# Reading an antibody interface with a CMP/dCMP-type deaminase

The target is a CMP/dCMP-type deaminase domain-containing protein from Gemmatimonadota, possibly just one domain of it. The site lies mainly near its C-terminus, across helix, strand and loop.

Target: MAGNTHPLNLLPDGAEPDHSRIPLYEVYMRMAEELAKRSTCARLQVGTVVTDAQLENVVAIGYNGNAKGLPNRCDSAVPGSCGCIHSEVNALVKAPGSMRDKVVFVSSSPCVMCAKLMINSGITHVFFRRPYRDPSGIELLSTAGVTPVQYDRWEHEWR

Starting antibody Fv: VH: EVKLEESGAELVRPGASVTLSCAASGYVSSKLGTHWVKQPPVGGLEWIGTLNPAFGYTAYNQNFKGRATLTADKSSSTAYMELRSLTSEDSAVYYCTRKKLLSSRGNYTLFLVYWGQGTSVTVSS VL: DIQMTQSPSSLSASLGGKVTITCQSSQDIFKLIGWYQHKPGKGPRLLIHYANRLQPDIPSRFSGSGSGRDYSFSISNLEPEDTATYYCLQQFRPPYTFGAGTKLELK

This is the structural model for those sequences.
């Protein structure tokens, strides 16, 4: 198992995609986007969903905000002193650390610190919607064999 | 500009081993690993594997696992691939390649962009 | 492993014409596909990344499209320098896999 990851299997062998049904990866991304709406951070609202390799189970969720028990607001208005914990951190601290081959869905691309956390947490793929100004996190993920995936929103009208 | 320079052509006997090298120069992220690709004389390109020495990350195509070994010398920015137990089917051109971070309107992806010139390996019968 | 089914295996076309090459992956690869030109004696050259984004040095007569499992690559206004073998390569999940290649000859 060391050095190998479970394949991210989006479709069973031999199965045809069901184009009328929303795929789970889009459901989890929309879930991350809804979680972001719970953030009380003044700077940026981000949500995170962590799943198993098969996309069958949600392992953890998070959104950026202050530590549990502290006021639901930034500690300071001074840039860089917000004090909010990133959604990726809040999600990953709840996920079993020893579990390998996890997948992350995050509404914005991760920063360098969150990328490091993901590398240490057995993450194989990081799906994200919005780009972050600093691409250093995305580059670091790729360096460590974690695939960053920025993808267009799935748009299928229910007919 | 990033350049990847590969070692020279090899003529080897069946059953032997060969080690190919790939030296990177120019502005290159030292953290990005090197990938290797085989071009046989007949058929298409085949990805062999990658090593990122900073993280010890490796991935190999199953067709080469156990026969190919990837290593690197961080101080010289040089990657190596050893191929063992050579047969005539290993006669090919071997490329090294590295990813580049590509951007378009704030969207970021990583793709294999930098390629060496190729090293020809001929395994004589 | 992700299979990349590339079609056709060869093409013969006239100068100034248009050709289209397709790749189908065995699963969604989220546009993490590159289109490469390969000429003898040189390393492959990336033309299109992320399914449809043209590399800076590549003429606009090259184009790509697709999503999900189905991807296309086209060359319009064919020129003699376009004689080459073309490959798709998925870079979504190791092992990375090439299509079988398309040899383009101009007549």
């Amino acid at each position: 198992m060391a050095g190998n990851t479970h394949p991210l299997n989006l479709l069973p062998d031999g199965a045809e995609p069901d184009h009328s049904r929303i795929p789970l990866y889009e459901v989890y991304m929309r879930m991350a986007e809804e979680l972001a709406k719970r953030s009380t951070c003044a700077r940026l609202q981000v949500g995170t969903v962590v799943t198993d390799a098969q996309l069958e189970n949600v392992v953890a969720i998070g959104y950026n905000g202050n530590a549990k028990g502290l006021p639901n607001r930034c500690d300071s208005a001074v840039p860089g002193s917000c004090g909010c914990i990133h959604s990726e951190v809040n999600a990953l601290v709840k996920a079993p650390g020893s579990m390998r081959d996890k997948v992350v869905f995050v509404s914005s691309s991760p920063c360098v610190m969150c990328a490091k956390l993901m590398i240490n947490s057995g993450i194989t793929h990081v799906f994200f919607r919005r780009p972050y100004r600093d691409p250093s996190g995305i580059e670091l993920l790729s360096t460590a064999g974690v695939t960053p995936v920025q993808y267009d929103r799935w748009e299928h009208e229910w007919r | 500009e990033v350049k990847l320079e590969e070692s020279g052509a090899e003529l080897v006997r069946p059953g032997a081993s060969v080690t190919l090298s790939c030296a990177a120069s120019g502005y290159v992220s030292s953290k990005l690993g090197t990938h290797w690709v085989k071009q046989p004389p007949v058929g298409g390109l085949e990805w062999i594997g990658t090593l990122n020495p900073a993280f010890g990350y490796t991935a190999y195509n199953q067709n080469f696992k156990g026969r190919a070994t990837l290593t690197a010398d961080k101080s010289s920015s040089t990657a190596y691939m050893e191929l063992r137990s050579l047969t005539s089917e290993d006669s090919a051109v071997y490329y090294c390649t590295r990813k580049k971070l590509l951007s378009s309107r704030g969207n970021y992806t990583l793709f294999l962009v930098y390629w060496g010139q190729g090293t020809s390996v001929t395994v004589s019968s | 492993d992700i299979q990349m089914t590339q079609s056709p295996s060869s093409l013969s076309a006239s100068l100034g014409g248009k050709v289209t090459i397709t790749c189908q992956s065995s699963q969604d690869i989220f546009k993490l596909i590159g289109w490469y030109q390969h000429k003898p004696g040189k390393g492959p050259r990336l033309l299109i990344h992320y399914a449809n984004r043209l590399q800076p040095d590549i003429p606009s007569r090259f184009s790509g499209s697709g999503s999900g499992r189905d991807y296309s690559f086209s060359i319009s206004n064919l020129e003699p320098e376009d004689t080459a073998t073309y490959y798709c390569l998925q870079q979504f999940r190791p092992p990375y896999t090439f299509g079988a290649g398309t040899k383009l000859e101009l007549k």

Numbering is sequential along each chain. All structures and binding outcomes here are computed predictions, not measurements. Each step alters the parent sequence, the best design so far.

## Step 1

Do heavy-chain L to T at position 32 and Y to S at position 108 improve or worsen binding?

Prediction: They worsen it greatly. L32 packs against target T143, while Y108 rests on P135 and hydrogen-bonds to Q150 through its backbone. The variant cannot be placed reliably, perhaps because both smaller, polar residues surrender packing surface.

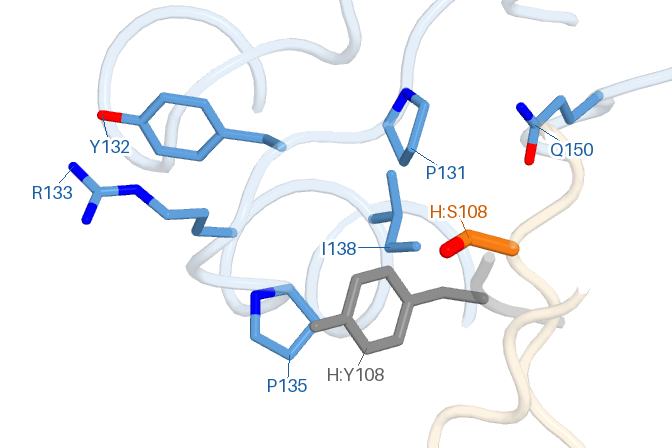
Heavy-chain Y to S at position 108, with the old side chain gray, the new orange, and target residues including P135 and Q150 blue. Throughout, dashed lines are the polar contacts of just the one model drawn; the text follows the consensus of the predictions, so the two can differ.

## Step 2

Do heavy-chain K to N at position 31 and light-chain Q to L at position 27 weaken or strengthen association?

Prediction: Neither, so the parent sequence stays. Position 31 grazes target T143 either way. L27 packs against target L10, which glutamine only brushes, but this contact seems peripheral.

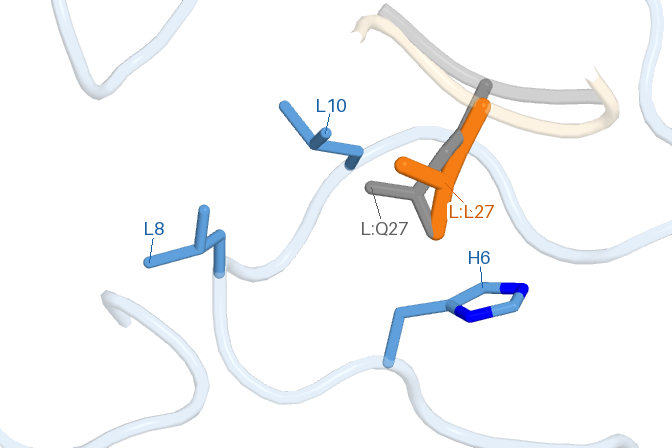
Light-chain Q to L at position 27, with target H6, L8 and L10.

## Step 3

What is the net effect of heavy-chain Y to D at position 57 and light-chain Y to V at position 50?

Prediction: A net loss in binding. Y57 covers target A144 and G145, and Y50 hydrogen-bonds to the Q150 backbone. Neither shorter replacement keeps a stable contact, and new polar contacts elsewhere apparently fail to compensate.

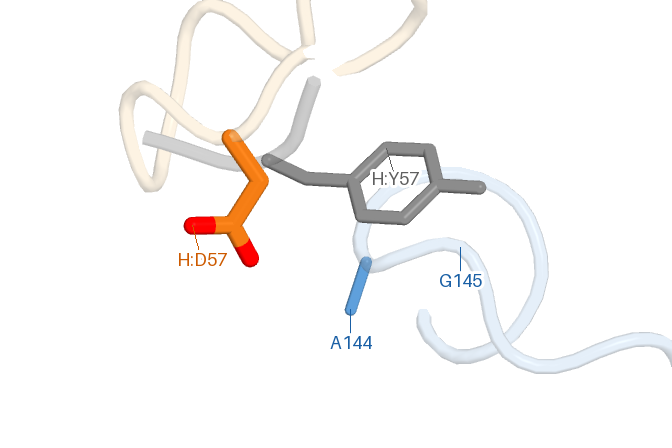
Heavy-chain Y to D at position 57, with target A144 and G145.

## Step 4

Which way does heavy-chain L to V at position 101 shift affinity?

Prediction: Downward. This CDR-H3 residue keeps target P135 and adds E139, while light-chain L32 loses target V149. The contacts do not clearly explain the drop.

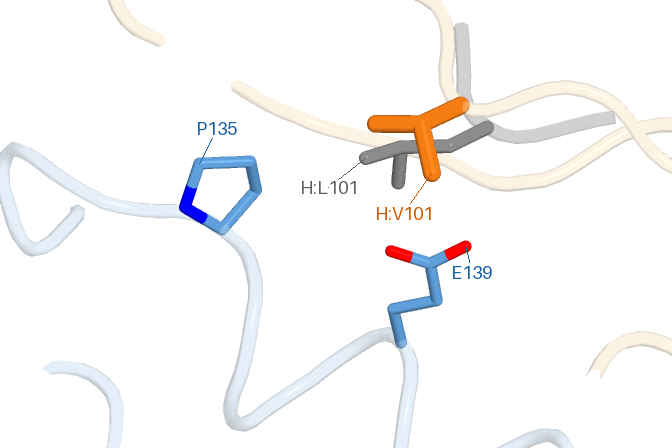
Heavy-chain L to V at position 101, with target P135 and E139.

## Step 5

Does the variant with heavy-chain L to Y at position 32 retain less affinity than the parent sequence?

Prediction: No, it holds more and becomes the parent sequence. Tyrosine keeps leucine's packing on target T143 and also packs against and hydrogen-bonds to E139. A long ring tipped with a hydroxyl seems to suit this partly polar helix face.

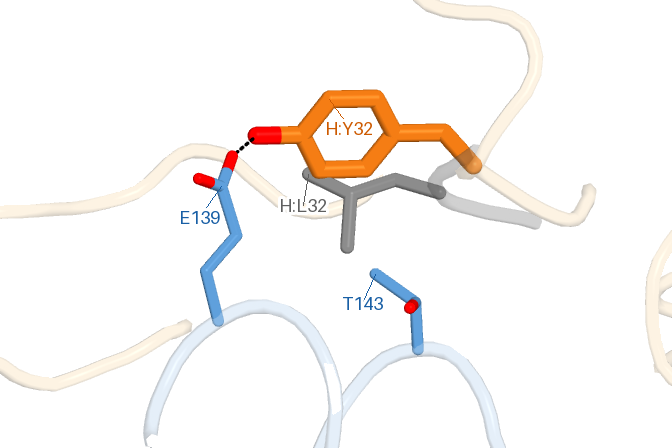
Heavy-chain L to Y at position 32, with target E139 and T143.

## Step 6

Do heavy-chain G to E at position 106 and light-chain F to L at position 92 improve or worsen binding?

Prediction: They worsen it. F92 packs against target L8, H125, F127 and V149, with backbone hydrogen bonds to H125 and T147. In the shifted pose, leucine packs only against T147. Position 106 goes from brushing target P131 to brushing Q150. The lost ring is a plausible but unisolated cause.

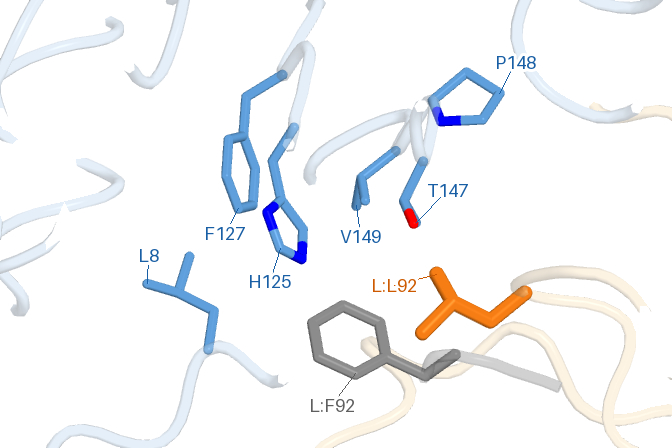
Light-chain F to L at position 92, with target H125, F127, T147 and V149.

## Step 7

Do heavy-chain F to L at position 55 and light-chain F to N at position 30 weaken or strengthen association?

Prediction: They weaken it sharply. F55 lies against target L140, T143 and A144, and F30 against L10, Y25, F127, V149 and Y151. No dependable pose emerges, probably because two largely nonpolar patches lose their aromatic partners together.

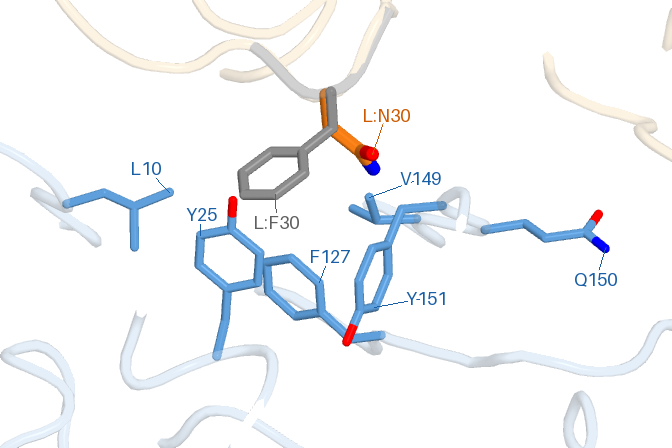
Light-chain F to N at position 30, overlaid on the earlier pose, with target Y25, F127 and V149.

## Step 8

What is the net effect of heavy-chain L to K at position 101?

Prediction: A net loss in binding. Lysine trades packing on target P135 and E139 for a salt bridge to E139, and heavy-chain L110 loses target I138 and E139. With valine also scoring below it, leucine may offer the preferred combination of length and nonpolar surface.

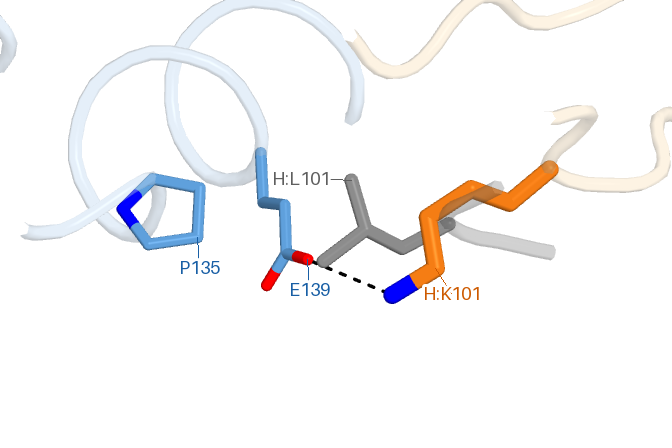
Heavy-chain L to K at position 101, with target P135 and E139.

## Step 9

Which way does light-chain F to L at position 30 shift affinity?

Prediction: Steeply downward. Leucine touches the same target residues, L10, Y25, F127, V149 and Y151, so its contacts alone do not explain this, although light-chain F92 loses V149. A broad, flat ring may fill this aromatic patch better.

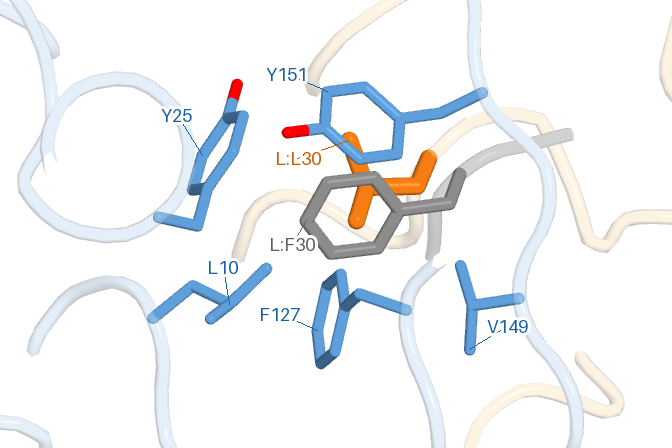
Light-chain F to L at position 30, with target Y25, F127, V149 and Y151.

## Step 10

Does the variant with heavy-chain N to I at position 107 and light-chain P to K at position 94 retain less affinity?

Prediction: No, it holds more and becomes the parent sequence. Isoleucine packs against target Q150 in place of asparagine's hydrogen bond, and the heavy-chain G106 backbone now bonds to Q150. K94 hydrogen-bonds to the target G145 backbone, whereas proline has no stable contact. Either replacement, or both, may be responsible.

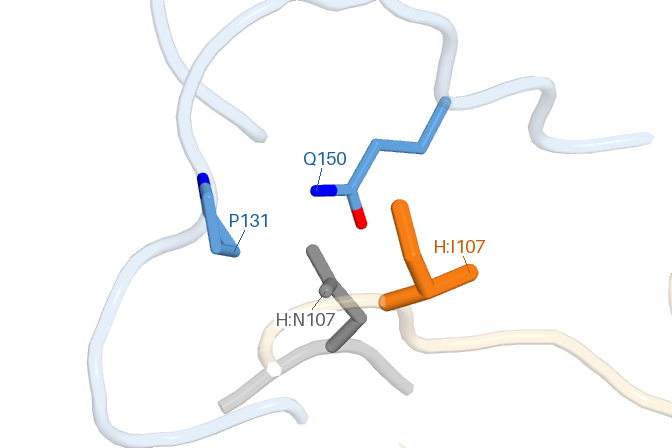
Heavy-chain N to I at position 107, with target P131 and Q150.

## Step 11

Does light-chain R to P at position 93 improve or worsen binding?

Prediction: It worsens it. Both residues merely graze target H125, but the flanking F92 and K94 lose their hydrogen bonds to target H125 and G145. Proline's constrained backbone may distort CDR-L3.

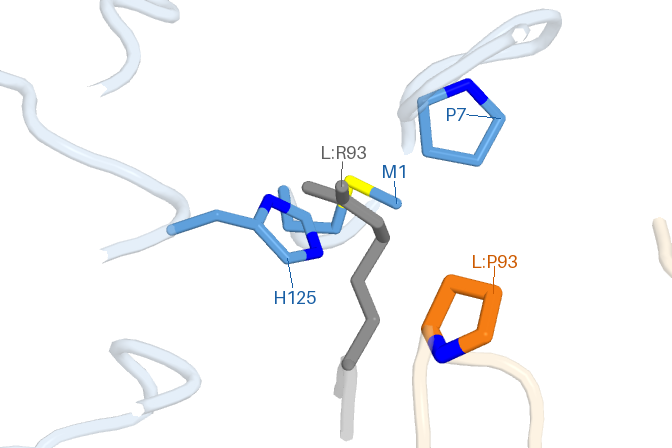
Light-chain R to P at position 93, with target M1, P7 and H125.

## Step 12

Do heavy-chain F to N at position 55 and L to K at position 110 weaken or strengthen association?

Prediction: They weaken it greatly. Asparagine exchanges packing on target L140, T143 and A144 for a hydrogen bond to the T143 backbone. Lysine keeps leucine's contact with S142 but loses I138 and E139. Polar groups seem poor substitutes for packing along this helix.

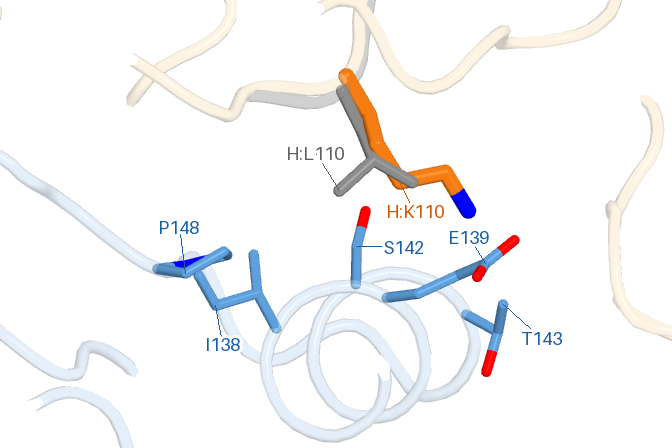
Heavy-chain L to K at position 110, with target I138, E139 and S142.

## Step 13

What is the net effect of heavy-chain Y to L at position 32 and light-chain K to Y at position 94?

Prediction: A net loss in binding. The pose shifts, and L32 keeps target T143 but loses E139, consistent with step 5. Y94 only skims target G145, without lysine's hydrogen bond. Both losses may contribute.

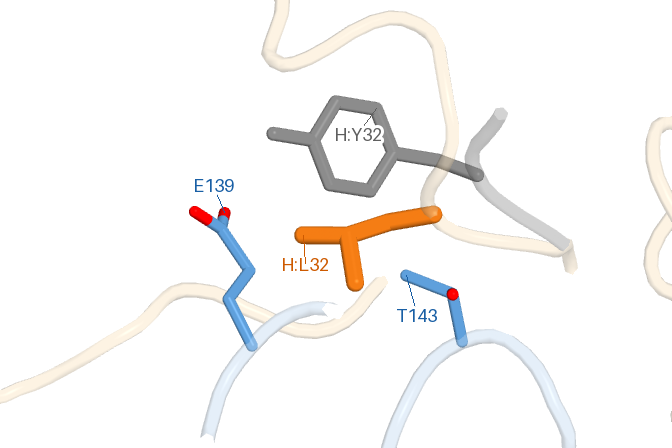
Heavy-chain Y to L at position 32, with target E139 and T143.

## Step 14

Which way does light-chain F to L at position 92, on its own, shift affinity?

Prediction: Far downward. F92 packs against target H125, F127 and V149 and hydrogen-bonds to H125 through its backbone. With leucine, no reliable pose is found, suggesting that the ring anchors CDR-L3 on these strands.

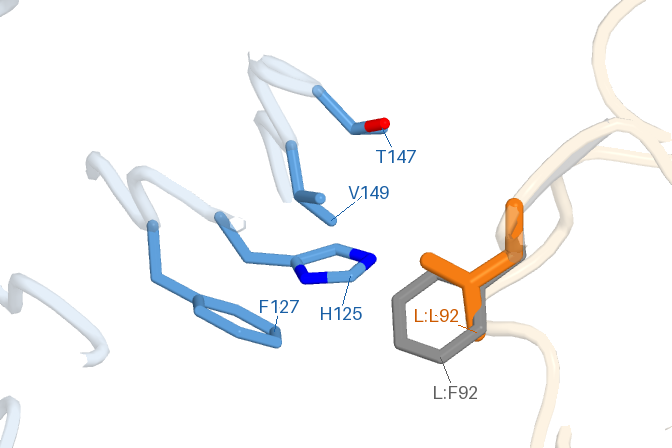
Light-chain F to L at position 92, overlaid on the earlier pose, with target H125, F127 and V149.

## Step 15

Does the variant with light-chain L to F at position 32 and K to N at position 94 retain less affinity?

Prediction: Yes, far less. The antibody adopts a different pose, in which F32 touches target T147 as well as V149, and position 94 bonds to the backbone of T143 instead of G145. Extra bulk or shorter reach might disrupt the original fit.

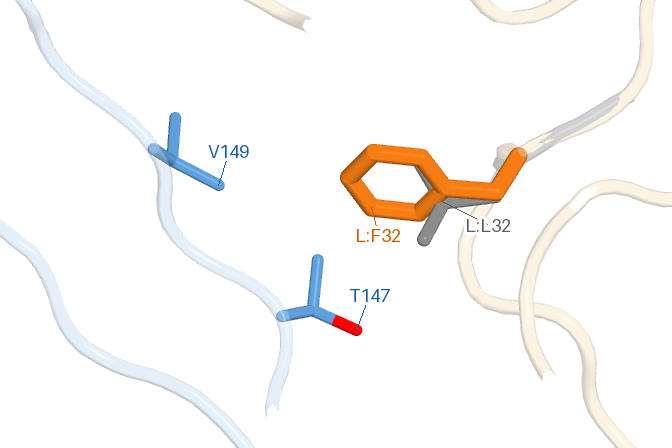
Light-chain L to F at position 32, with the old binder overlaid on the new pose beside target T147 and V149.

## What the target favors

The best design comes from step 10 and carries heavy-chain Y32 and I107 and light-chain K94. It is predicted to bind far better than the starting antibody, with a confidently modelled interface.

Final design: VH: EVKLEESGAELVRPGASVTLSCAASGYVSSKYGTHWVKQPPVGGLEWIGTLNPAFGYTAYNQNFKGRATLTADKSSSTAYMELRSLTSEDSAVYYCTRKKLLSSRGIYTLFLVYWGQGTSVTVSS VL: DIQMTQSPSSLSASLGGKVTITCQSSQDIFKLIGWYQHKPGKGPRLLIHYANRLQPDIPSRFSGSGSGRDYSFSISNLEPEDTATYYCLQQFRKPYTFGAGTKLELK

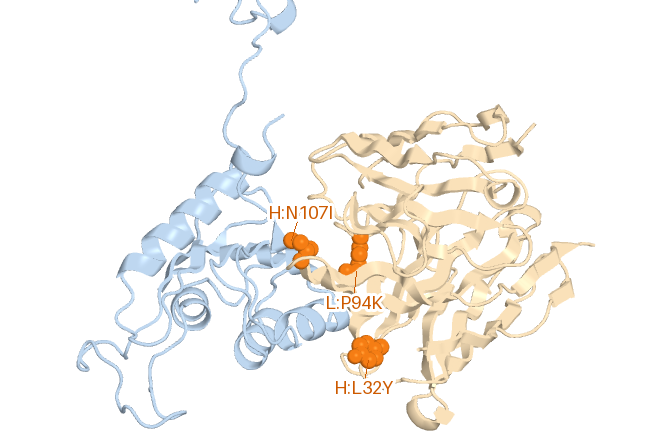
The final complex, with the target pale blue, the binder pale orange and side chains differing from the start as orange spheres.

The predictions favor aromatic rings at light-chain 30 and 92, over the target strands around F127 and V149. Along the target helix, they favor tyrosine at heavy-chain 32, reaching E139, and leucine at heavy-chain 101, beside P135.

Paired replacements give less direct support to heavy-chain F55, Y57 and L110 for packing, heavy-chain I107, Y108 and light-chain Y50 around target Q150, and light-chain K94 for reaching the target G145 backbone.

The predictions argue against shrinking the aromatic anchors, trading nonpolar packing for charge, and placing proline at light-chain 93.